# Fitting an antibody Fv to a mixed helical surface on a Klebsiella regulatory protein

The site on this Klebsiella regulatory protein poses a problem of mixed chemistry. Its helices and connecting loops place aliphatic and aromatic side chains close to carboxylates and lysines, so a binder has to cover nonpolar surface while accommodating charges of both signs.

Target sequence: MAKTDEVVSAKMIPVVQGIVDWIEAHIFDTLSVSAIAKKSGYSHWYFQRQFAMVTGCTLASYVSRRKMTIATIYLTQTQASIQSISQCLGYEGQAAFCRTFHRHFGMSPTRYRRDTPGKESNLHIPCGWG

Starting Fv: VH: QVQLVQSGAEVKKPGESVKVSCKASGYSLTFLYIHWVRQAPGQGLEWMGWIFPGDGETQYNEKFKGRVTITADKSTSTAYMELSSLRSEDTAVYYCARDRLLTLYWGQGTTVTVSS VL: DIQMTQSPSSLSASVGDRVTITCKASQNKLPLVAWYQQKPGKAPKLLISSISILQSGVPSRFSGSGSGTDFTLTISSLQPEDFATYFCQQRYKTTLTFGQGTKVEIK

This is the structural model for those sequences.
């Protein structure tokens, strides 16, 4: 486990960018932090540390925030059921999806849909990545 | 931004193969998630497949599976698409495109003409 | 695989007209839908991503929306530079599928 305050390696910027692109292409899958880190070719702990330093958020947080942003698009721009949205985003069940959604937005997906009809969704990128 | 520069136009005969290149400038290709898409004259866009050059993982449109091979050379920052057993129907512009944050950034296209 | 059926295949319109183009997904699997503009001899240009997200530098007269399996691109007031072919693109898992295109021509 890395215990040092490592600086961002310039070599890691394109690596992290590429892994972000891979995450986005697979955002509808069940994604594990370990599987994502494996794609980098670096150790699990080193990659996660570099990811956080480059992006400003943990790998796990990045994935969940991206899935939740897409969820808000489906909630506001479609009539899809909560179950369909959770399945689409790779959650094992609606309950896990709803817990994660509530953690990010402070309310259930059903309430979010009711209270934000017609509001345009923003694709939230949690770090300063263009 | 990463720029994608493709190889020049090609003229081929039926039964031959073509290999189109796509060079990324300014960044290592290793972690550029790259799609290949073609467009026949007067027709729509047709997705052929993708590669993630970091580990070489690919996925192909089933229509082309068996005839298409997508590869990458990390040392030259170049991706390749090879289409074998060419037919006149394969006459098209072939594009590579980087997939970034749900957005495709396209190369300039490579015209491949298959004629007897 | 999700098929995208785009309509109309072509339309004639005048500058200032409101233009609406629709893509219908063959299955309700919640694809992320994007819209592209393409002019002859050019690569496609992204206008709208993720159903409704307007891309930087794209005029606000372009908008996107979805309803069920129907996804719509709207040009509120057609301009001379908007005569082009438009494609929808769906993203489901790691695969991409494109609509067959809508050619917008001068009436």
């Amino acid at each position: 486990m890395a215990k040092t305050d490592e600086v961002v390696s310039a070599k890691m910027i394109p690596v992290v960018q590429g892994i972000v692109d891979w995450i986005e292409a697979h955002i509808f899958d069940t994604l594990s932090v370990s599987a994502i880190a494996k794609k980098s070719g670096y150790s699990h702990w080193y990659f996660q540390r570099q990811f956080a330093m480059v992006t400003g958020c943990t790998l796990a947080s990045y994935v969940s925030r991206r899935k939740m942003t897409i969820a808000t698009i489906y909630l506001t721009q479609t009539q899809a059921s909560i179950q369909s949205i959770s399945q689409c985003l790779g959650y094992e069940g609606q309950a896990a999806f709803c817990r994660t959604f509530h953690r990010h937005f402070g309310m259930s997906p059903t309430r979010y849909r009711r209270d934000t009809p017609g509001k345009e969704s923003n694709l939230h990128i949690p770090c300063g990545w263009g | 931004q990463v720029q994608l520069v493709q190889s020049g136009a090609e003229v081929k005969k039926p039964g031959e193969s073509v290999k189109v290149s796509c060079k990324a400038s300014g960044y290592s290709l290793t972690f550029l998630y790259i799609h290949w898409v073609r467009q026949a004259p007067g027709q729509g866009l047709e997705w052929m497949g993708w590669i993630f050059p970091g580990d070489g993982e690919t996925q192909y449109n089933e229509k082309f599976k068996g005839r298409v091979t997508i590869t990458a050379d990390k040392s030259t920052s170049t991706a390749y698409m090879e289409l074998s057993s060419l037919r006149s129907e394969d006459t098209a512009v072939y594009y590579c495109a980087r997939d970034r944050l749900l957005t495709l950034y396209w190369g300039q296209g490579t015209t491949v003409t298959v004629s007897s | 695989d999700i098929q995208m059926t785009q309509s109309p295949s072509s339309l004639s319109a005048s500058v200032g007209d409101r233009v609406t183009i629709t893509c219908k997904a063959s299955q309700n699997k919640l694809p992320l839908v994007a819209w592209y503009q393409q002019k002859p001899g050019k690569a496609p240009k992204l206008l709208i991503s993720s159903i409704s997200i307007l891309q930087s530098g794209v005029p606000s007269r372009f908008s996107g929306s979805g309803s069920g399996t129907d996804f719509t691109l709207t040009i509120s007031s057609l301009q001379p530079e908007d005569f082009a072919t438009y494609f929808c693109q769906q993203r489901y898992k790691t695969t991409l599928t494109f609509g067959q295109g809508t050619k917008v021509e001068i009436k």

All structures and outcomes here come from computation, not from experiments. HC and LC mark the antibody's heavy and light chains, each numbered sequentially, and residues without either label belong to the target. Each mutant is built on and compared with the baseline, meaning the best design so far.

## The light chain's CDR-L1 and CDR-L3

LC L30F ranks lower than the starting design. LC Leu30 nestles among Tyr74, Ala80, Ser84, Ile85 and Cys88, and its backbone hydrogen bonds to Tyr74. With phenylalanine, the model cannot place the antibody reliably. Both residues are hydrophobic, so the likely problem is shape: a rigid ring may not fit where a branched aliphatic chain does.

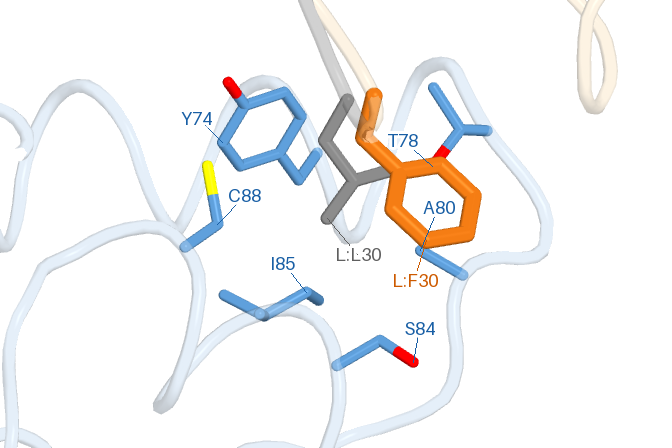
LC L30F near Tyr74, Ala80, Ile85 and Cys88, with the old side chain in gray, the new one in orange and target residues in blue. Only one of the repeated predictions is pictured each time, with dashes for its possible hydrogen bonds; some don't hold up in repeat predictions, and the text doesn't count them.

LC K93V is predicted to weaken binding. LC Lys93 forms a salt bridge with Asp29, which a short, uncharged valine cannot replace. This mutant also lacks a dependable structure, so the lost charge pair is only a plausible cause.

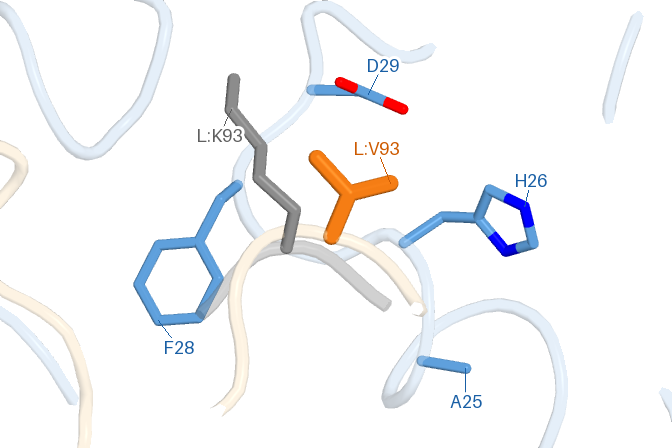
LC K93V beside His26, Phe28 and Asp29.

## Heavy chain contacts around Glu24 and Lys39

With HC L102Q, predicted binding is improved. HC Leu102 only grazes Glu24, Arg66 and Leu123, whereas glutamine hydrogen bonds to the Glu24 backbone. An amide probably suits these largely polar surroundings better. Elsewhere, HC Tyr27 gains a hydrogen bond to Gln17 and HC Phe52 meets Lys39. The mutation joins the baseline.

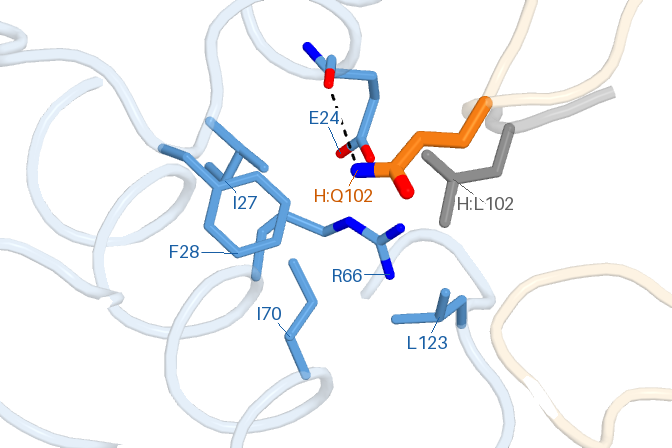
HC L102Q with Glu24, Arg66 and Leu123.

HC G54R ranks much higher and is carried forward too. The glycine has no consistent contact, but arginine lies along Lys39, Ser40 and Gly41 and hydrogen bonds to the Lys39 backbone. HC Phe31 and HC Phe52 also gain contact with Ile19, although the latter leaves Gly18. Arginine may seem odd beside lysines, but helix ends like this one expose backbone carbonyls, which could welcome a positive group.

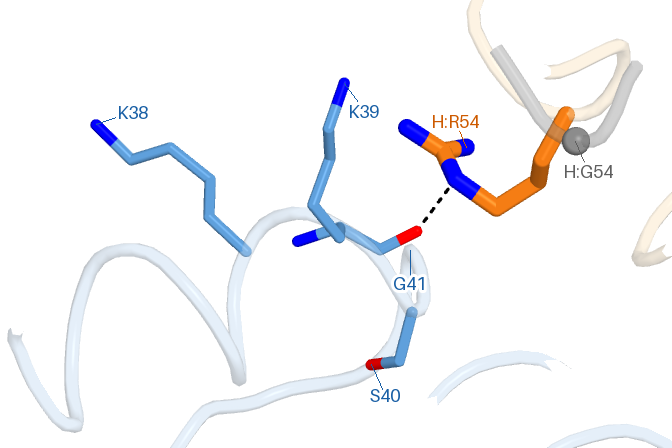
HC G54R alongside Lys38, Lys39, Ser40 and Gly41.

Predicted affinity decreases for HC D99E/L101K, so the baseline stands. At HC position 99, either acid merely skims Asp21 and Ala25. HC Leu101 rests against Glu24 and Ile125. The lysine keeps Glu24 and hydrogen bonds to the Gly130 backbone, but brings its charge close to Arg66. Repulsion may contribute, as may lost contacts such as that between HC Phe52 and Ile19. Neither mutation is tested alone.

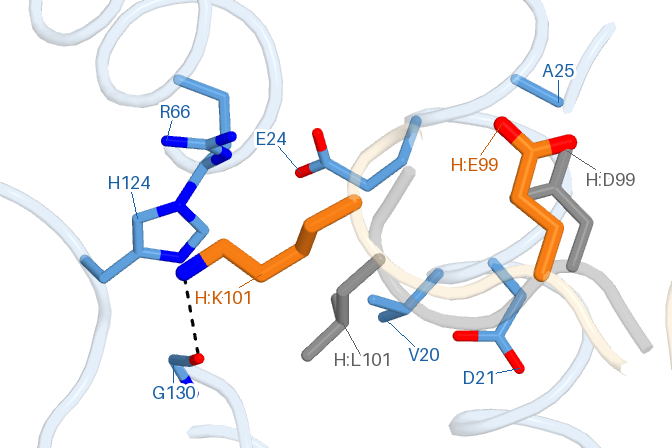
HC D99E/L101K near Asp21, Glu24, Arg66 and Gly130.

## The heavy chain face over Val15, Ile19 and Trp22

HC F52I/L101G is far less likely to bind, by the model. The HC Phe52 ring spans Ile19, Trp22 and Lys39, while isoleucine holds no lasting contact. Glycine at HC position 101 gives up leucine's packing against Glu24 and Ile125, and HC Phe31 and HC Arg54 both lose Ser40. Stripping nonpolar surface from two loops probably explains the drop, though their shares cannot be separated.

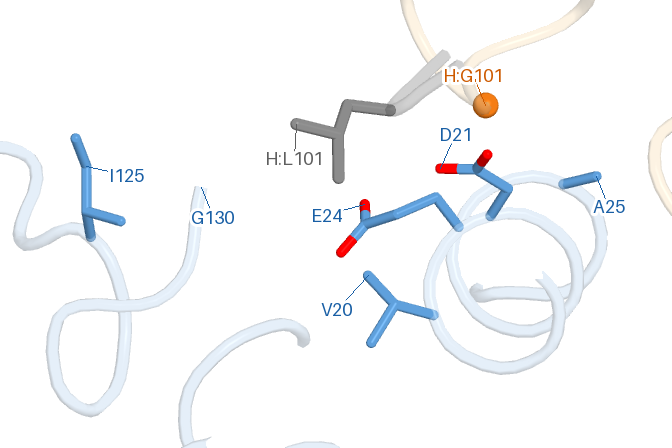
HC L101G near Asp21, Glu24 and Ile125.

For HC F31L/LC T94N, predicted binding is greatly reduced. HC Phe31 covers Val15, Ile19 and Ser40, but leucine sits against Pro14 instead. HC Arg54 shifts as well, leaving Lys39 and Gly41 for Val15 and a hydrogen bond to the Ser40 backbone. LC Asn94 keeps threonine's contact with His26 and adds a hydrogen bond to it. The rearranged heavy chain looks the likelier cause, but the pair cannot establish that.

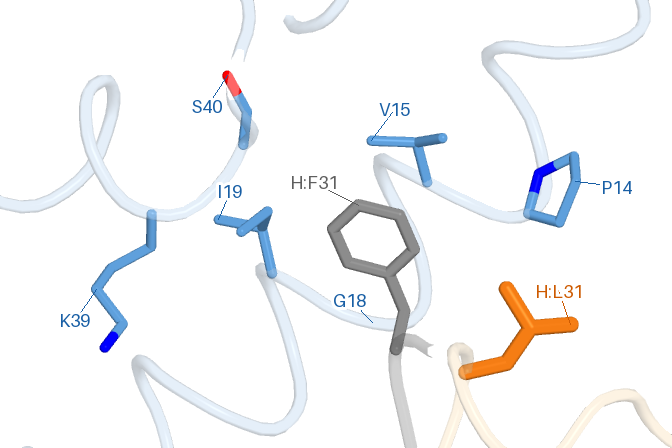
HC F31L among Pro14, Val15, Ile19 and Ser40.

HC R54K leaves predicted binding essentially unchanged, and the baseline keeps arginine. Lysine only brushes Lys39, Ser40 and Gly41, without arginine's hydrogen bond, and a distant backbone bond between LC Gly66 and Gln77 also goes. The contacts do not explain the tie. It suggests that a long, positive side chain matters more here than that particular hydrogen bond.

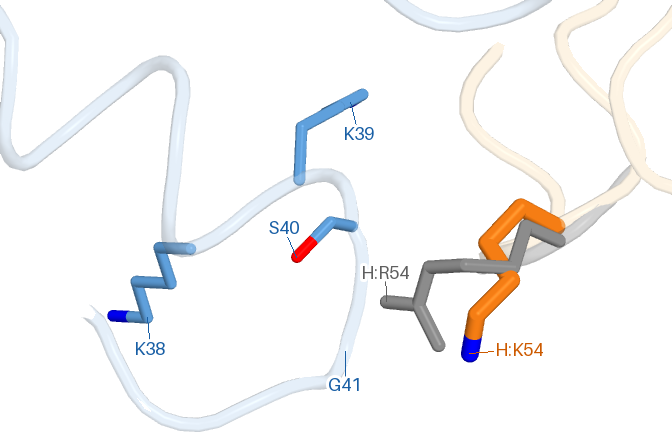
HC R54K next to Lys39, Ser40 and Gly41.

HC W50Y/L101P ranks far below the baseline. HC Trp50 normally leans on His26, and HC Leu101 on Glu24 and Ile125, but the mutant yields no trustworthy complex to compare. Tyrosine offers a smaller ring, while proline restricts the backbone and removes its NH. Either could disturb the fit.

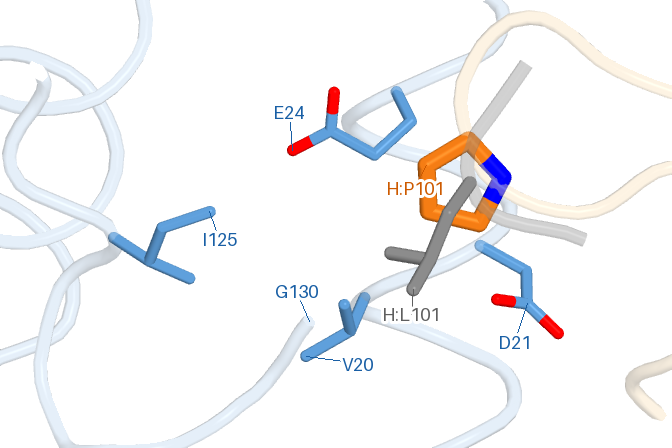
HC L101P near Asp21, Glu24 and Ile125.

On its own, HC F31I is predicted to weaken binding. Like leucine, isoleucine trades Val15, Ile19 and Ser40 for Pro14, and HC Arg54 again loses its hold on Lys39 and Gly41. Since only one residue changes, hydrophobicity alone appears insufficient. The ring's size and flat shape probably fill this spot and help position the neighboring loop.

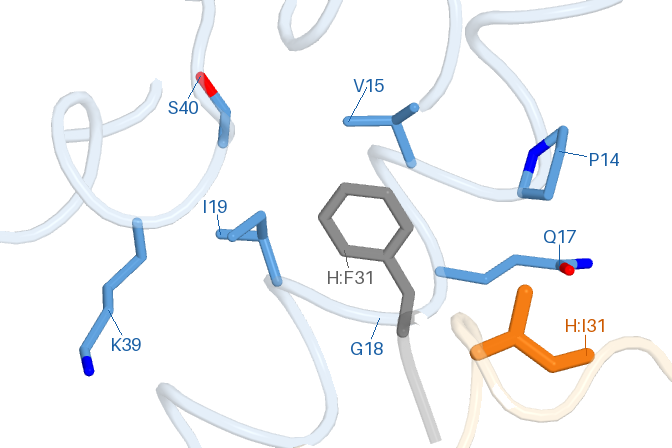
HC F31I with Pro14, Val15, Ile19 and Ser40.

## The rim near Gln17, Gln77 and Ser40

Predicted affinity increases with HC Y27N/LC S52L, and both mutations enter the baseline. HC Tyr27 touches Pro14 and hydrogen bonds to Gln17, while asparagine makes no regular contact. LC Leu52 lies against Gln77 as serine does, perhaps burying more surface. HC Gln102 gains a further hydrogen bond to Glu24, but LC Ile51 loses Tyr74 and LC Gly66 loses its backbone-to-backbone bond with Gln77. These mixed changes do not clearly explain the gain, and neither mutation can take the credit alone.

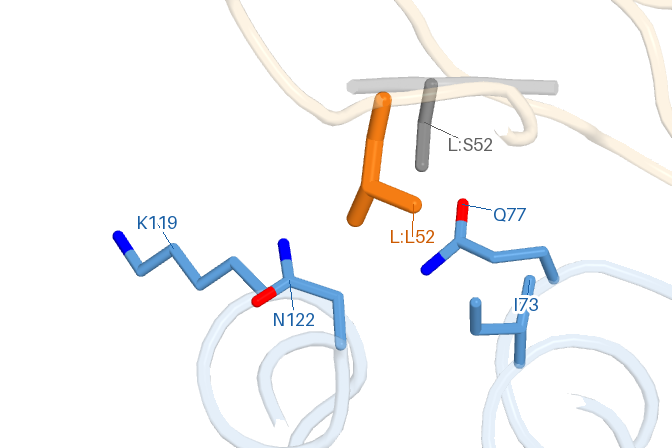
LC S52L beside Ile73 and Gln77.

HC F31T/R54I ranks lower than this new baseline. Threonine, like the other replacements for HC Phe31, ends up against Pro14. HC Ile54 contacts Gly18 and Ser40 but has no side-chain donor for the Lys39 backbone. Farther away, HC Arg100 loses its packing against Asp21, and the HC Leu101 backbone loses a hydrogen bond to that residue. Both mutations may contribute.

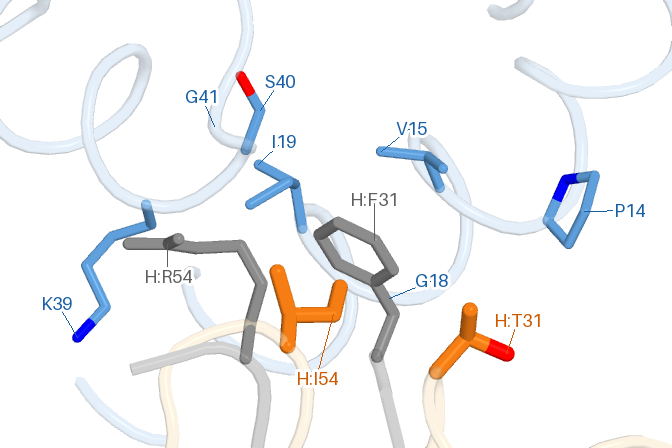
HC F31T/R54I around Pro14, Gly18, Lys39 and Ser40.

HC R100K ranks about level and is not adopted. HC Arg100 lies against Gln17 and Asp21 and forms a salt bridge with the latter, whereas lysine keeps only the packing against Asp21. Meanwhile, LC Leu52 reaches Ile73 and LC Ser67 makes a backbone hydrogen bond with Gln77. These gains may offset the loss, or retaining a positive charge near Asp21 may be enough.

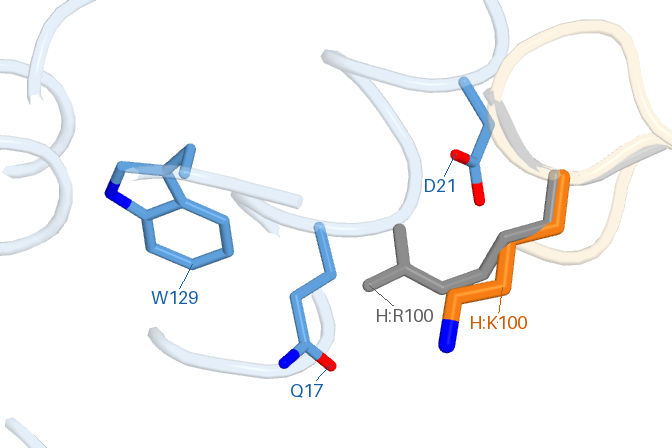
HC R100K near Gln17, Asp21 and Trp129.

The model finds HC R54L less likely to bind. Leucine makes only glancing contact with Ile19, Lys39 and Ser40, without arginine's hydrogen bond, and HC Phe31 slips off Ile19 and Ser40 toward Pro14. Lysine is tolerated with similarly sparse contacts, so leucine probably falls short in charge or reach. HC positions 31 and 54 also appear coupled, since changing either can displace the other.

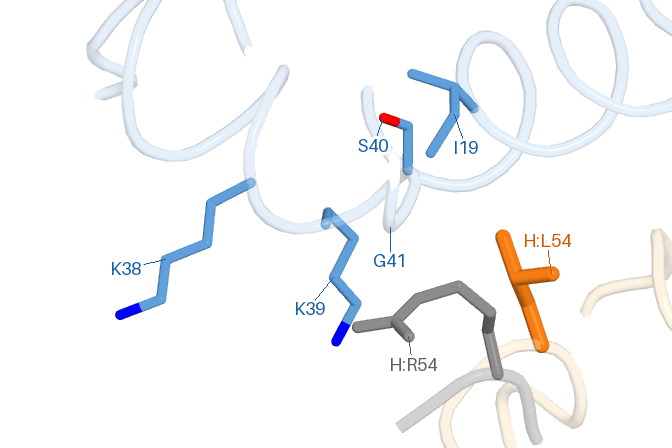
HC R54L with Ile19, Lys39, Ser40 and Gly41.

## The assembled interface

The best design overall carries HC Y27N/G54R/L102Q and LC S52L. It ranks far higher than the start, and its interface is predicted with confidence.

Final Fv: VH: QVQLVQSGAEVKKPGESVKVSCKASGNSLTFLYIHWVRQAPGQGLEWMGWIFPRDGETQYNEKFKGRVTITADKSTSTAYMELSSLRSEDTAVYYCARDRLQTLYWGQGTTVTVSS VL: DIQMTQSPSSLSASVGDRVTITCKASQNKLPLVAWYQQKPGKAPKLLISSILILQSGVPSRFSGSGSGTDFTLTISSLQPEDFATYFCQQRYKTTLTFGQGTKVEIK

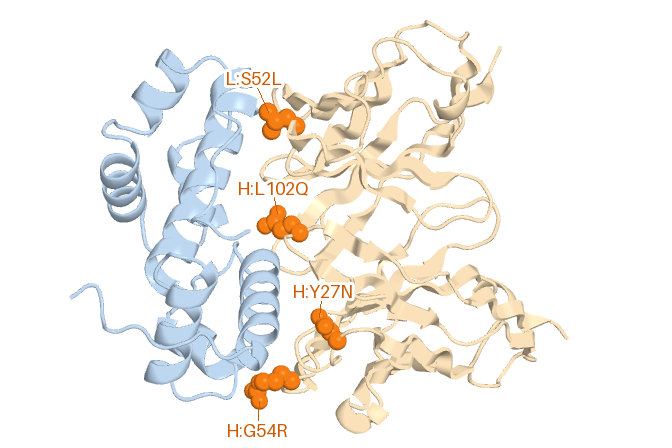
The whole final complex, with the target in pale blue, the binder in pale orange and side chains that differ from the start as orange spheres.

The predictions favor aromatic coverage of the Val15, Ile19 and Trp22 face. The evidence is clearest for HC Phe31, while HC Phe52 and HC Trp50, the latter against His26, are supported only by double mutants. On the light chain, they favor keeping LC Leu30 in the Tyr74, Ile85 and Cys88 pocket. LC Leu52 beside Gln77 is favored in combination with HC Asn27.

Among polar contacts, the predictions favor arginine or lysine at HC position 54 by the Lys39 to Gly41 backbone, and glutamine at HC position 102 facing Glu24. Either basic residue serves at HC position 100 near Asp21. LC Lys93 is preferred to valine, although its Asp29 salt bridge is not among the final contacts. The untested HC Asp55 and HC Glu57 pair with Lys39, and HC Arg98 pairs with Asp21.

The changes to avoid, by the model, are smaller nonaromatic residues at HC position 31, aliphatic ones at HC position 54 and phenylalanine at LC position 30. Replacing HC Leu101 with lysine, glycine or proline also looks risky, though each is tried only alongside another mutation.